Interviewer: The starting design is a 73-residue minibinder against an ArsR family transcriptional regulator from Actinomycetes.

Target sequence: MDAEPGLAEAAQLFKVLGNESRLGLLQLIGAEPRTVGALVEATGMSQPLVSQHLRTLRQGGLVTASRAGKEVTYRLVDHHVAHVIADALIHVREPVAAESADETPSHSAQSEHKETA

Starting binder: PPYTFKEMFDLMTDEFSDEELEAGYAWVKENNPALYYKVLKGMELGEYFDDEDEDEYYFLYLARQYTLEKRAQ

Here is the predicted structure of the unmutated complex.
Amino acid sequence: MDAEPGLAEAAQLFKVLGNESRLGLLQLIGAEPRTVGALVEATGMSQPLVSQHLRTLRQGGLVTASRAGKEVTYRLVDHHVAHVIADALIHVREPVAAESADETPSHSAQSEHKETA
Amino acid sequence: PPYTFKEMFDLMTDEFSDEELEAGYAWVKENNPALYYKVLKGMELGEYFDDEDEDEYYFLYLARQYTLEKRAQ
Repeated sequence: MDAEPGLAEAAQLFKVLGNESRLGLLQLIGAEPRTVGALVEATGMSQPLVSQHLRTLRQGGLVTASRAGKEVTYRLVDHHVAHVIADALIHVREPVAAESADETPSHSAQSEHKETA
Repeated sequence: PPYTFKEMFDLMTDEFSDEELEAGYAWVKENNPALYYKVLKGMELGEYFDDEDEDEYYFLYLARQYTLEKRAQ
């Protein structure tokens, strides 16, 4: 059973990314490293929920945590994932192209009025 | 305990929406505040980097039991 290399890991990555709260946390952490307290303040989520999502992100290899004294700061490990998130956001914000509605006669035969649609 | 720590954590993250988790965590805060605040401090200080702590396990267990009971109603 030879899966294409990396597809299983990529599928798992998308499962980790498939949560709105985790996407928001990654955007905040991508802008600058942050503590749990800063993330709680920025998102309004409870601290245990933030911490649970951060553990999921850390176990997924998307963030690291480092201790400096009594503070723990989270930062992105995977710069490629930041680009994936950015591209997904660009995609969903693009207007859906309307199907061609052929209904402005933009062509040369305007003298003939199409009475039916 | 019916699950290892990793199994308990994975169940919590896989079974419940954020809203359900918030309700479970809020219930633990109200009904066992000493445990709640001890676990929060450990989370803030990074004491759970090694993934296994008995207080965090119990915290997750209680939140999960509440959430399961609520679903059964």

How does it sit?

Designer: The binder's Leu21, Tyr25, Tyr36, Leu40, Met43 and Phe59 surround a hydrophobic patch formed by the target's Pro48 and Leu49. Polar contacts flank it, and a binder loop reaches target Arg55, Arg58 and Arg67. These structures and all outcomes are model predictions, so experiments might show something different. Each mutant is built on and compared with the template, the best binder so far.

Interviewer: What happens with aspartate in place of both Phe5 and Phe9, leucine in place of Asp18 and phenylalanine in place of Tyr25?

Designer: Both phenylalanines rest against target Arg55, Asp18 hydrogen-bonds to target Ser21 and His53, and Tyr25 to target Gln52. The mutant comes out far behind in the prediction. Those contacts all disappear, though Phe25 still covers the patch. Losing packing and hydrogen bonds together probably explains it.

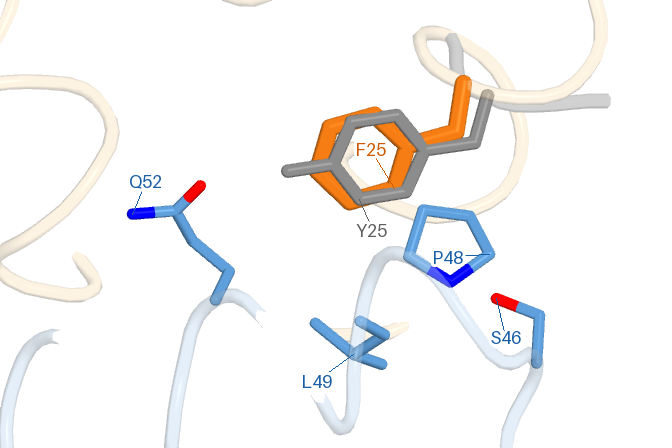
Phenylalanine (orange, new) in place of Tyr25 (gray, old), with target Pro48, Leu49 and Gln52 in blue. These views use one predicted model apiece and draw its polar contacts as dashes; the description keeps to bonds found in a majority of the models.

Interviewer: And tyrosine in place of Leu21, leucine in place of Glu44, and serine in place of both Leu40 and Phe59?

Designer: Leu21, Leu40 and Phe59 cover the patch, while Glu44 grazes target Gln47 and Val72. This one is predicted to bind much more weakly. Tyr21 and Leu44 add contacts, but neither serine keeps the old packing, which likely leaves target Pro48 poorly buried.

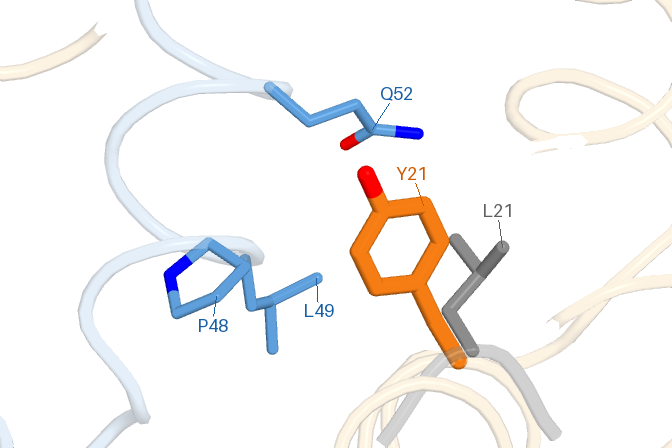
Tyrosine in place of Leu21, beside target Pro48, Leu49 and Gln52.

Interviewer: What about leucine in place of Tyr25, threonine in place of Glu44, valine in place of Leu45 and glutamine in place of Glu56?

Designer: Tyr25 bonds to target Gln52, Glu44 makes little contact, Leu45 touches target Lys70, and Glu56 forms a salt bridge with target Arg55. The prediction puts it far behind. Thr44 gains a hydrogen bond to target Gln47, apparently too little to offset losing the other three interactions.

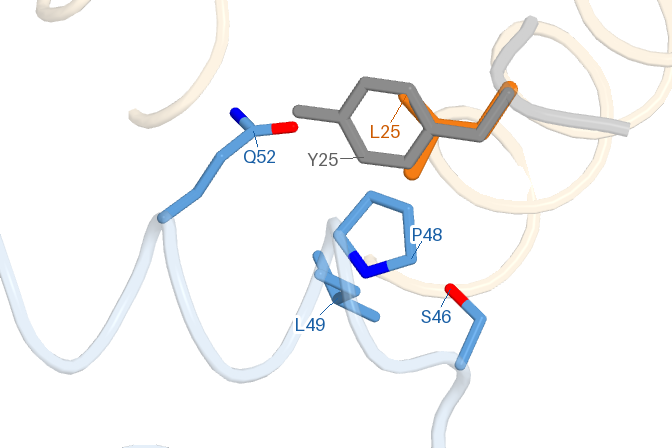
Leucine in place of Tyr25, near target Pro48, Leu49 and Gln52.

Interviewer: Arginine in place of Phe9, with isoleucine in place of Phe59?

Designer: Phe9 lies against target Gln52 and Arg55, and Phe59 against target Pro48. Predicted binding is weaker. Arg9 finds no lasting contact and Ile59 hardly reaches the proline. A positive charge may be unwelcome beside target Arg55, and isoleucine may be too short.

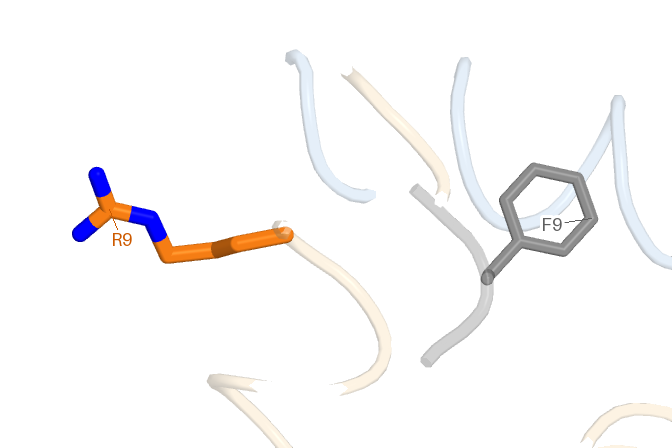
Arginine in place of Phe9, with the old binder overlaid on the new pose and no target residue near enough to draw.

Interviewer: How about tryptophan in place of Phe9 and asparagine in place of Asp18?

Designer: Phe9 meets target Gln52 and Arg55, and Asp18 bonds to target Ser21 and His53. The pair comes out behind in the prediction. Both replacements keep the same partners, so the contacts don't explain why.

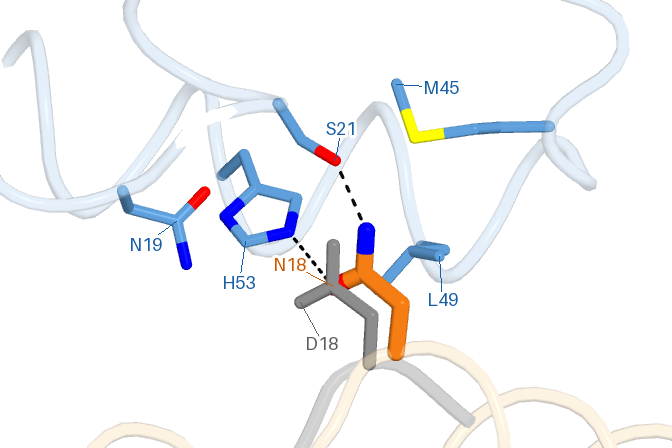
Asparagine in place of Asp18, near target Asn19, Ser21 and His53.

Interviewer: And phenylalanine in place of Tyr36, with tryptophan in place of Phe59?

Designer: Both original rings touch target Pro48. The mutant is predicted to bind more weakly. The new rings touch it too, but binder Met43 no longer does, and backbone hydrogen bonds to target Gln47 and Arg67 vanish. Reshaping the pocket may displace its neighbours.

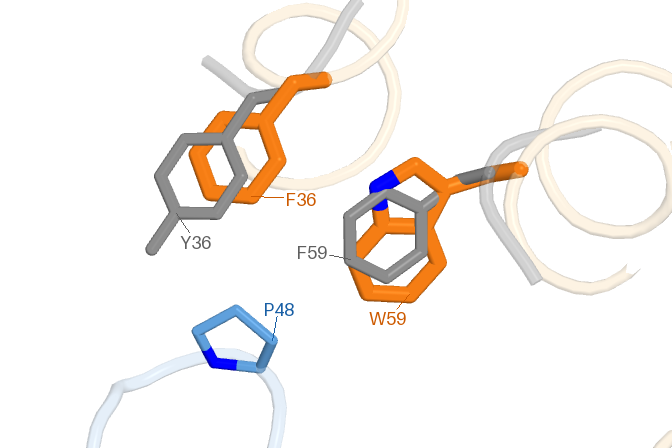
Phenylalanine in place of Tyr36 and tryptophan in place of Phe59, around target Pro48.

Interviewer: What of leucine in place of Tyr25 and tryptophan in place of Gly46?

Designer: Tyr25 covers the patch and bonds to target Gln52, while Gly46's backbone bonds to target Arg67. This falls far behind in the prediction. Both bonds go, as do the loop's backbone bonds to target Arg55 and Arg58. The loop may need glycine's flexibility, though neither mutation is isolated.

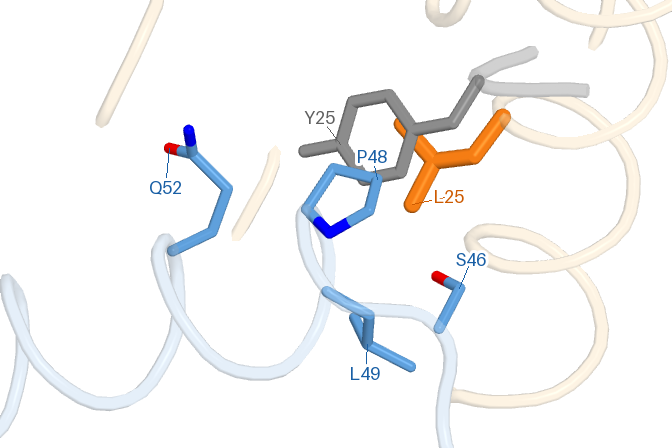
Leucine in place of Tyr25, with target Ser46, Pro48, Leu49 and Gln52.

Interviewer: Glutamine in place of Met43, and arginine in place of Glu44?

Designer: Met43 sits against target Pro48 and Ser51, and Glu44 grazes target Gln47 and Val72. The mutant is predicted to bind more tightly and becomes the template. Gln43 hydrogen-bonds to target Gln47 and Ser51. Arg44 also bonds to that glutamine, forms a salt bridge with target Glu71 and pairs backbones with target Val72. Reversing the charge near an acidic residue plausibly helps, but either mutation could contribute.

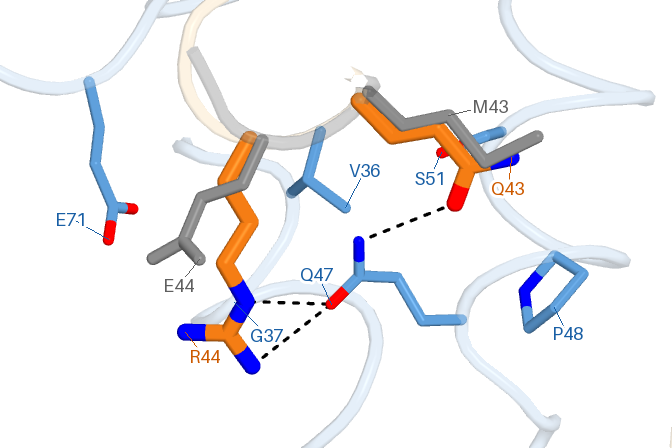
Glutamine in place of Met43 and arginine in place of Glu44, near target Gln47, Ser51 and Glu71.

Interviewer: Then histidine in place of Tyr25, methionine in place of Arg44, tyrosine in place of Leu45 and glycine in place of Asp50?

Designer: Tyr25 bonds to target Gln52, Arg44 to target Gln47 and Glu71, and Leu45's backbone to target Arg67. Asp50 has no regular partner. It comes out behind in the prediction. His25 preserves the tyrosine's contacts, but Met44 and Tyr45 lose those bonds and lean against target Glu71. Packing seems a poor substitute there.

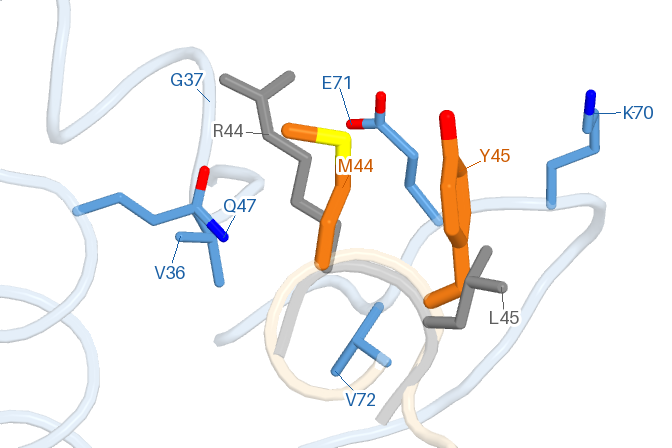
Methionine in place of Arg44 and tyrosine in place of Leu45, near target Gln47, Lys70 and Glu71.

Interviewer: What about asparagine in place of Glu15 and glutamate in place of Phe49?

Designer: Glu15 makes no lasting contact, while Phe49 lies on target Arg58, Ala65 and Val72. The prediction is about level, so the template stays. Glu49 gains a salt bridge to target Arg58 and a hydrogen bond to target Tyr74, perhaps just compensating for the lost ring.

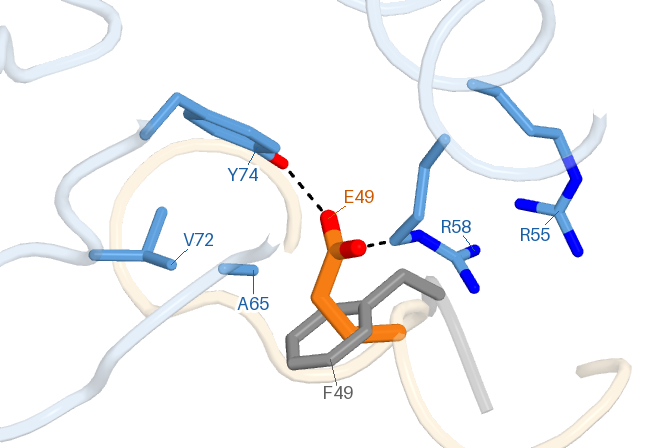
Glutamate in place of Phe49, beside target Arg58, Ala65 and Tyr74.

Interviewer: And glutamate in place of both Phe49 and Leu68?

Designer: Phe49 has those same partners, and Leu68 has none. Predicted binding hardly changes, and neither mutation is kept. Glu49 again bonds to target Arg58 and Tyr74 while leaving target Val72, suggesting an even trade.

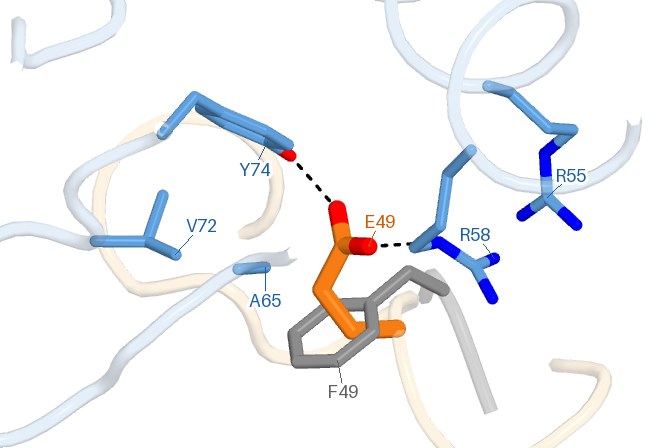
Glutamate in place of Phe49, with target Arg58, Val72 and Tyr74.

Interviewer: How about leucine in place of Met8, glutamate in place of Phe49, tyrosine in place of Glu56 and isoleucine in place of Thr67?

Designer: Met8 and Thr67 lack lasting target contacts, Phe49 lies on target Arg58, and Glu56 pairs with target Arg55. This comes out ahead in the prediction, and all four enter the template. Glu49 makes its earlier bonds plus a backbone bond to target Arg55, while Tyr56 gives up the salt bridge and only brushes target Gln52. Since Glu49 brings no gain in the other mutants, its companions probably matter, though the contacts don't show how.

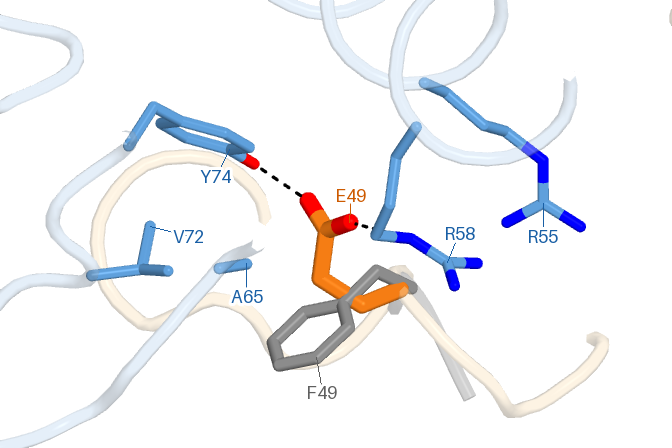
Glutamate in place of Phe49, near target Arg55, Arg58 and Tyr74.

Interviewer: Asparagine in place of Asp14, with alanine in place of Leu40?

Designer: Asp14 has no regular partner, and Leu40 rests against target Gln47 and Pro48. The mutant is predicted to bind about as tightly, leaving the template unchanged. Ala40 loses the packing but retains the backbone bond to target Gln47, so leucine's bulk seems dispensable here.

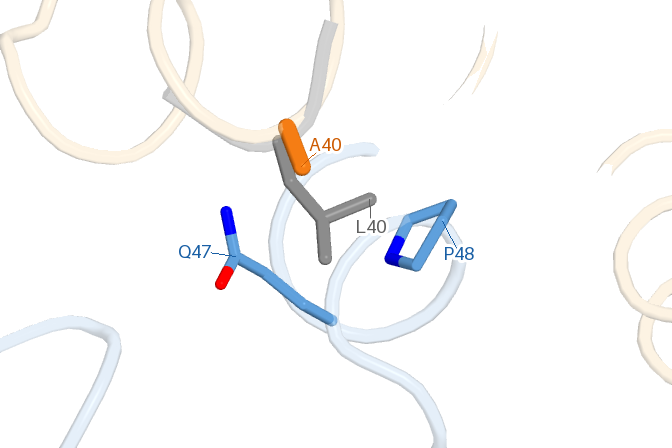
Alanine in place of Leu40, beside target Gln47 and Pro48.

Interviewer: And phenylalanine in place of Asp18, with isoleucine in place of Tyr36?

Designer: Asp18 now bonds to target Asn19, Ser21 and His53, and Tyr36 touches target Pro48. Predicted binding is much weaker. Phe18 meets target Met45 and Leu49 but makes none of those bonds, and Ile36 scarcely reaches the proline. Both losses probably count.

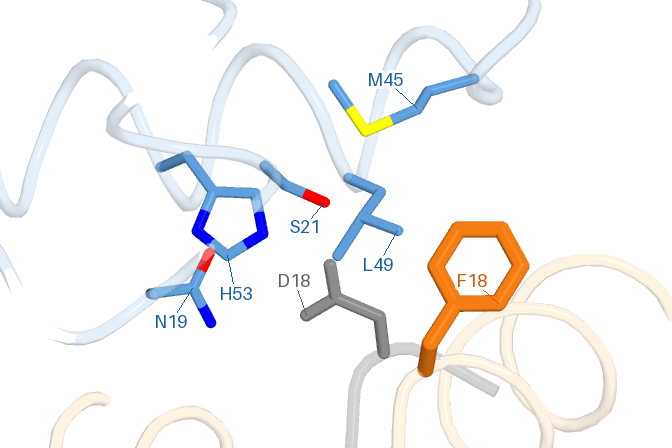
Phenylalanine in place of Asp18, among target Asn19, Ser21, Met45, Leu49 and His53.

Interviewer: What about leucine in place of both Glu22 and Glu47, tryptophan in place of Arg44 and methionine in place of Leu45?

Designer: Glu22 bonds to target Ser46, and Arg44 to target Gln47, Glu71 and Val72. Leu45 and Glu47 only skim the target. The mutant lands far behind in the prediction. Leu22 and Trp44 stay in contact but lose those bonds, which likely outweighs Met45's backbone bond to target Arg67.

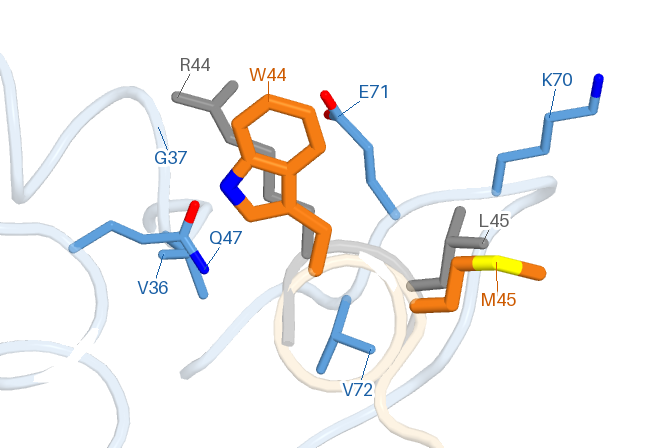
Tryptophan in place of Arg44 and methionine in place of Leu45, near target Val36, Gln47 and Glu71.

Interviewer: Glutamine in place of both Met12 and Tyr36, valine in place of Asp51 and leucine in place of Tyr56?

Designer: Only Tyr36 has a firm contact, with target Pro48. The prediction puts this one behind. All four replacements merely graze the target, so losing the ring against the proline is the likeliest cause.

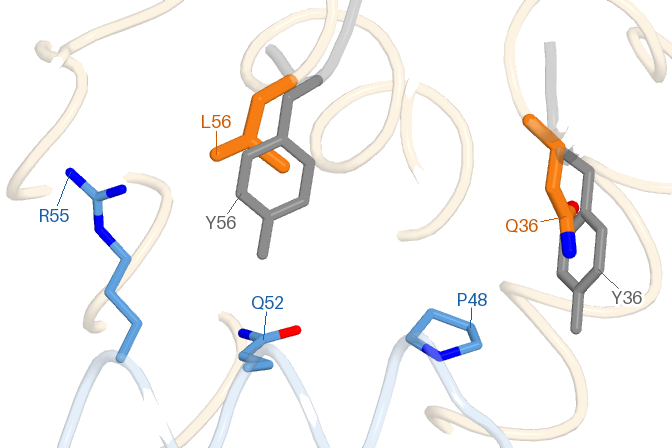
Glutamine in place of Tyr36 and leucine in place of Tyr56, with target Pro48, Gln52 and Arg55.

Interviewer: And methionine in place of Phe9, with leucine in place of Glu49?

Designer: Phe9 touches target Gln52 and Arg55, and Glu49's side chain bonds to target Arg58 and Tyr74. It comes out about even in the prediction, so the template stands. Met9 keeps both partners, and Leu49 lies against target Arg58 and Ala65, which may make up for the lost bonds.

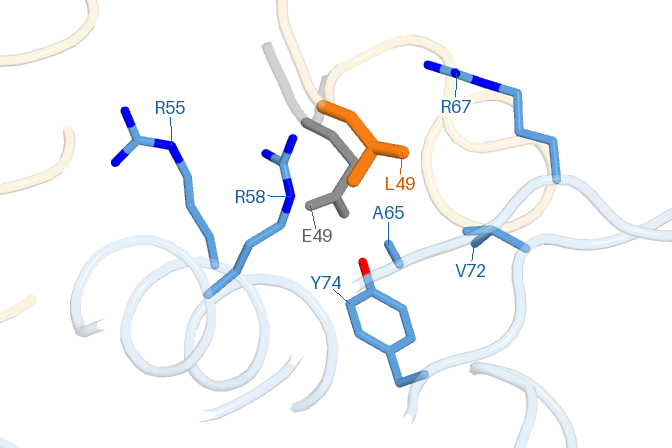
Leucine in place of Glu49, near target Arg58, Ala65 and Tyr74.

Interviewer: Which design is best overall?

Designer: The template carrying Leu8, Gln43, Arg44, Glu49, Tyr56 and Ile67. It is predicted to bind more tightly than the start, with a confidently modelled interface.

Final binder: PPYTFKELFDLMTDEFSDEELEAGYAWVKENNPALYYKVLKGQRLGEYEDDEDEDYYYFLYLARQYILEKRAQ

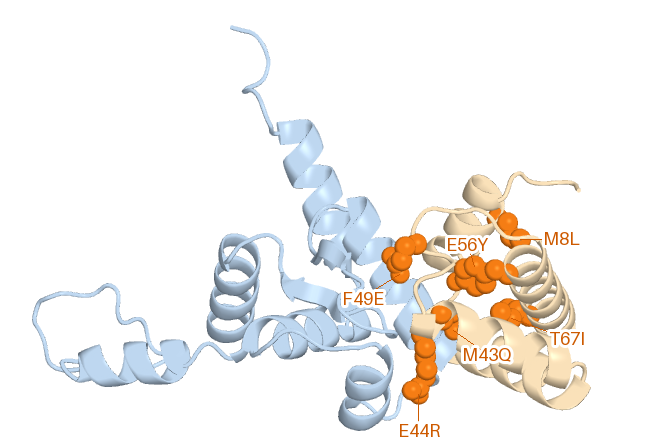
The final complex, with the target pale blue, the binder pale orange and side chains that differ from the start as orange spheres.

Interviewer: So what does this target want from a binder?

Designer: The mutations come in groups, so individual preferences are inferred. The predictions favor aromatic rings around the target's Pro48 and Leu49, supplied by binder Tyr25, Tyr36 and Phe59. Around these they favor polar partners: binder Asp18 for target Asn19, Ser21 and His53, binder Glu22 for target Ser46, and binder Gln43 and Arg44 for target Gln47, with the arginine also reaching target Glu71.

There is some freedom. Binder position 9 accepts phenylalanine or methionine, position 40 leucine or alanine, and position 49 phenylalanine, glutamate or leucine, each keeping a backbone bond to target Arg58. The predictions argue against charge at binder position 9, bulk at Gly46, shrinking the rings around the patch, and hydrophobic replacements for Asp18, Glu22 or Arg44.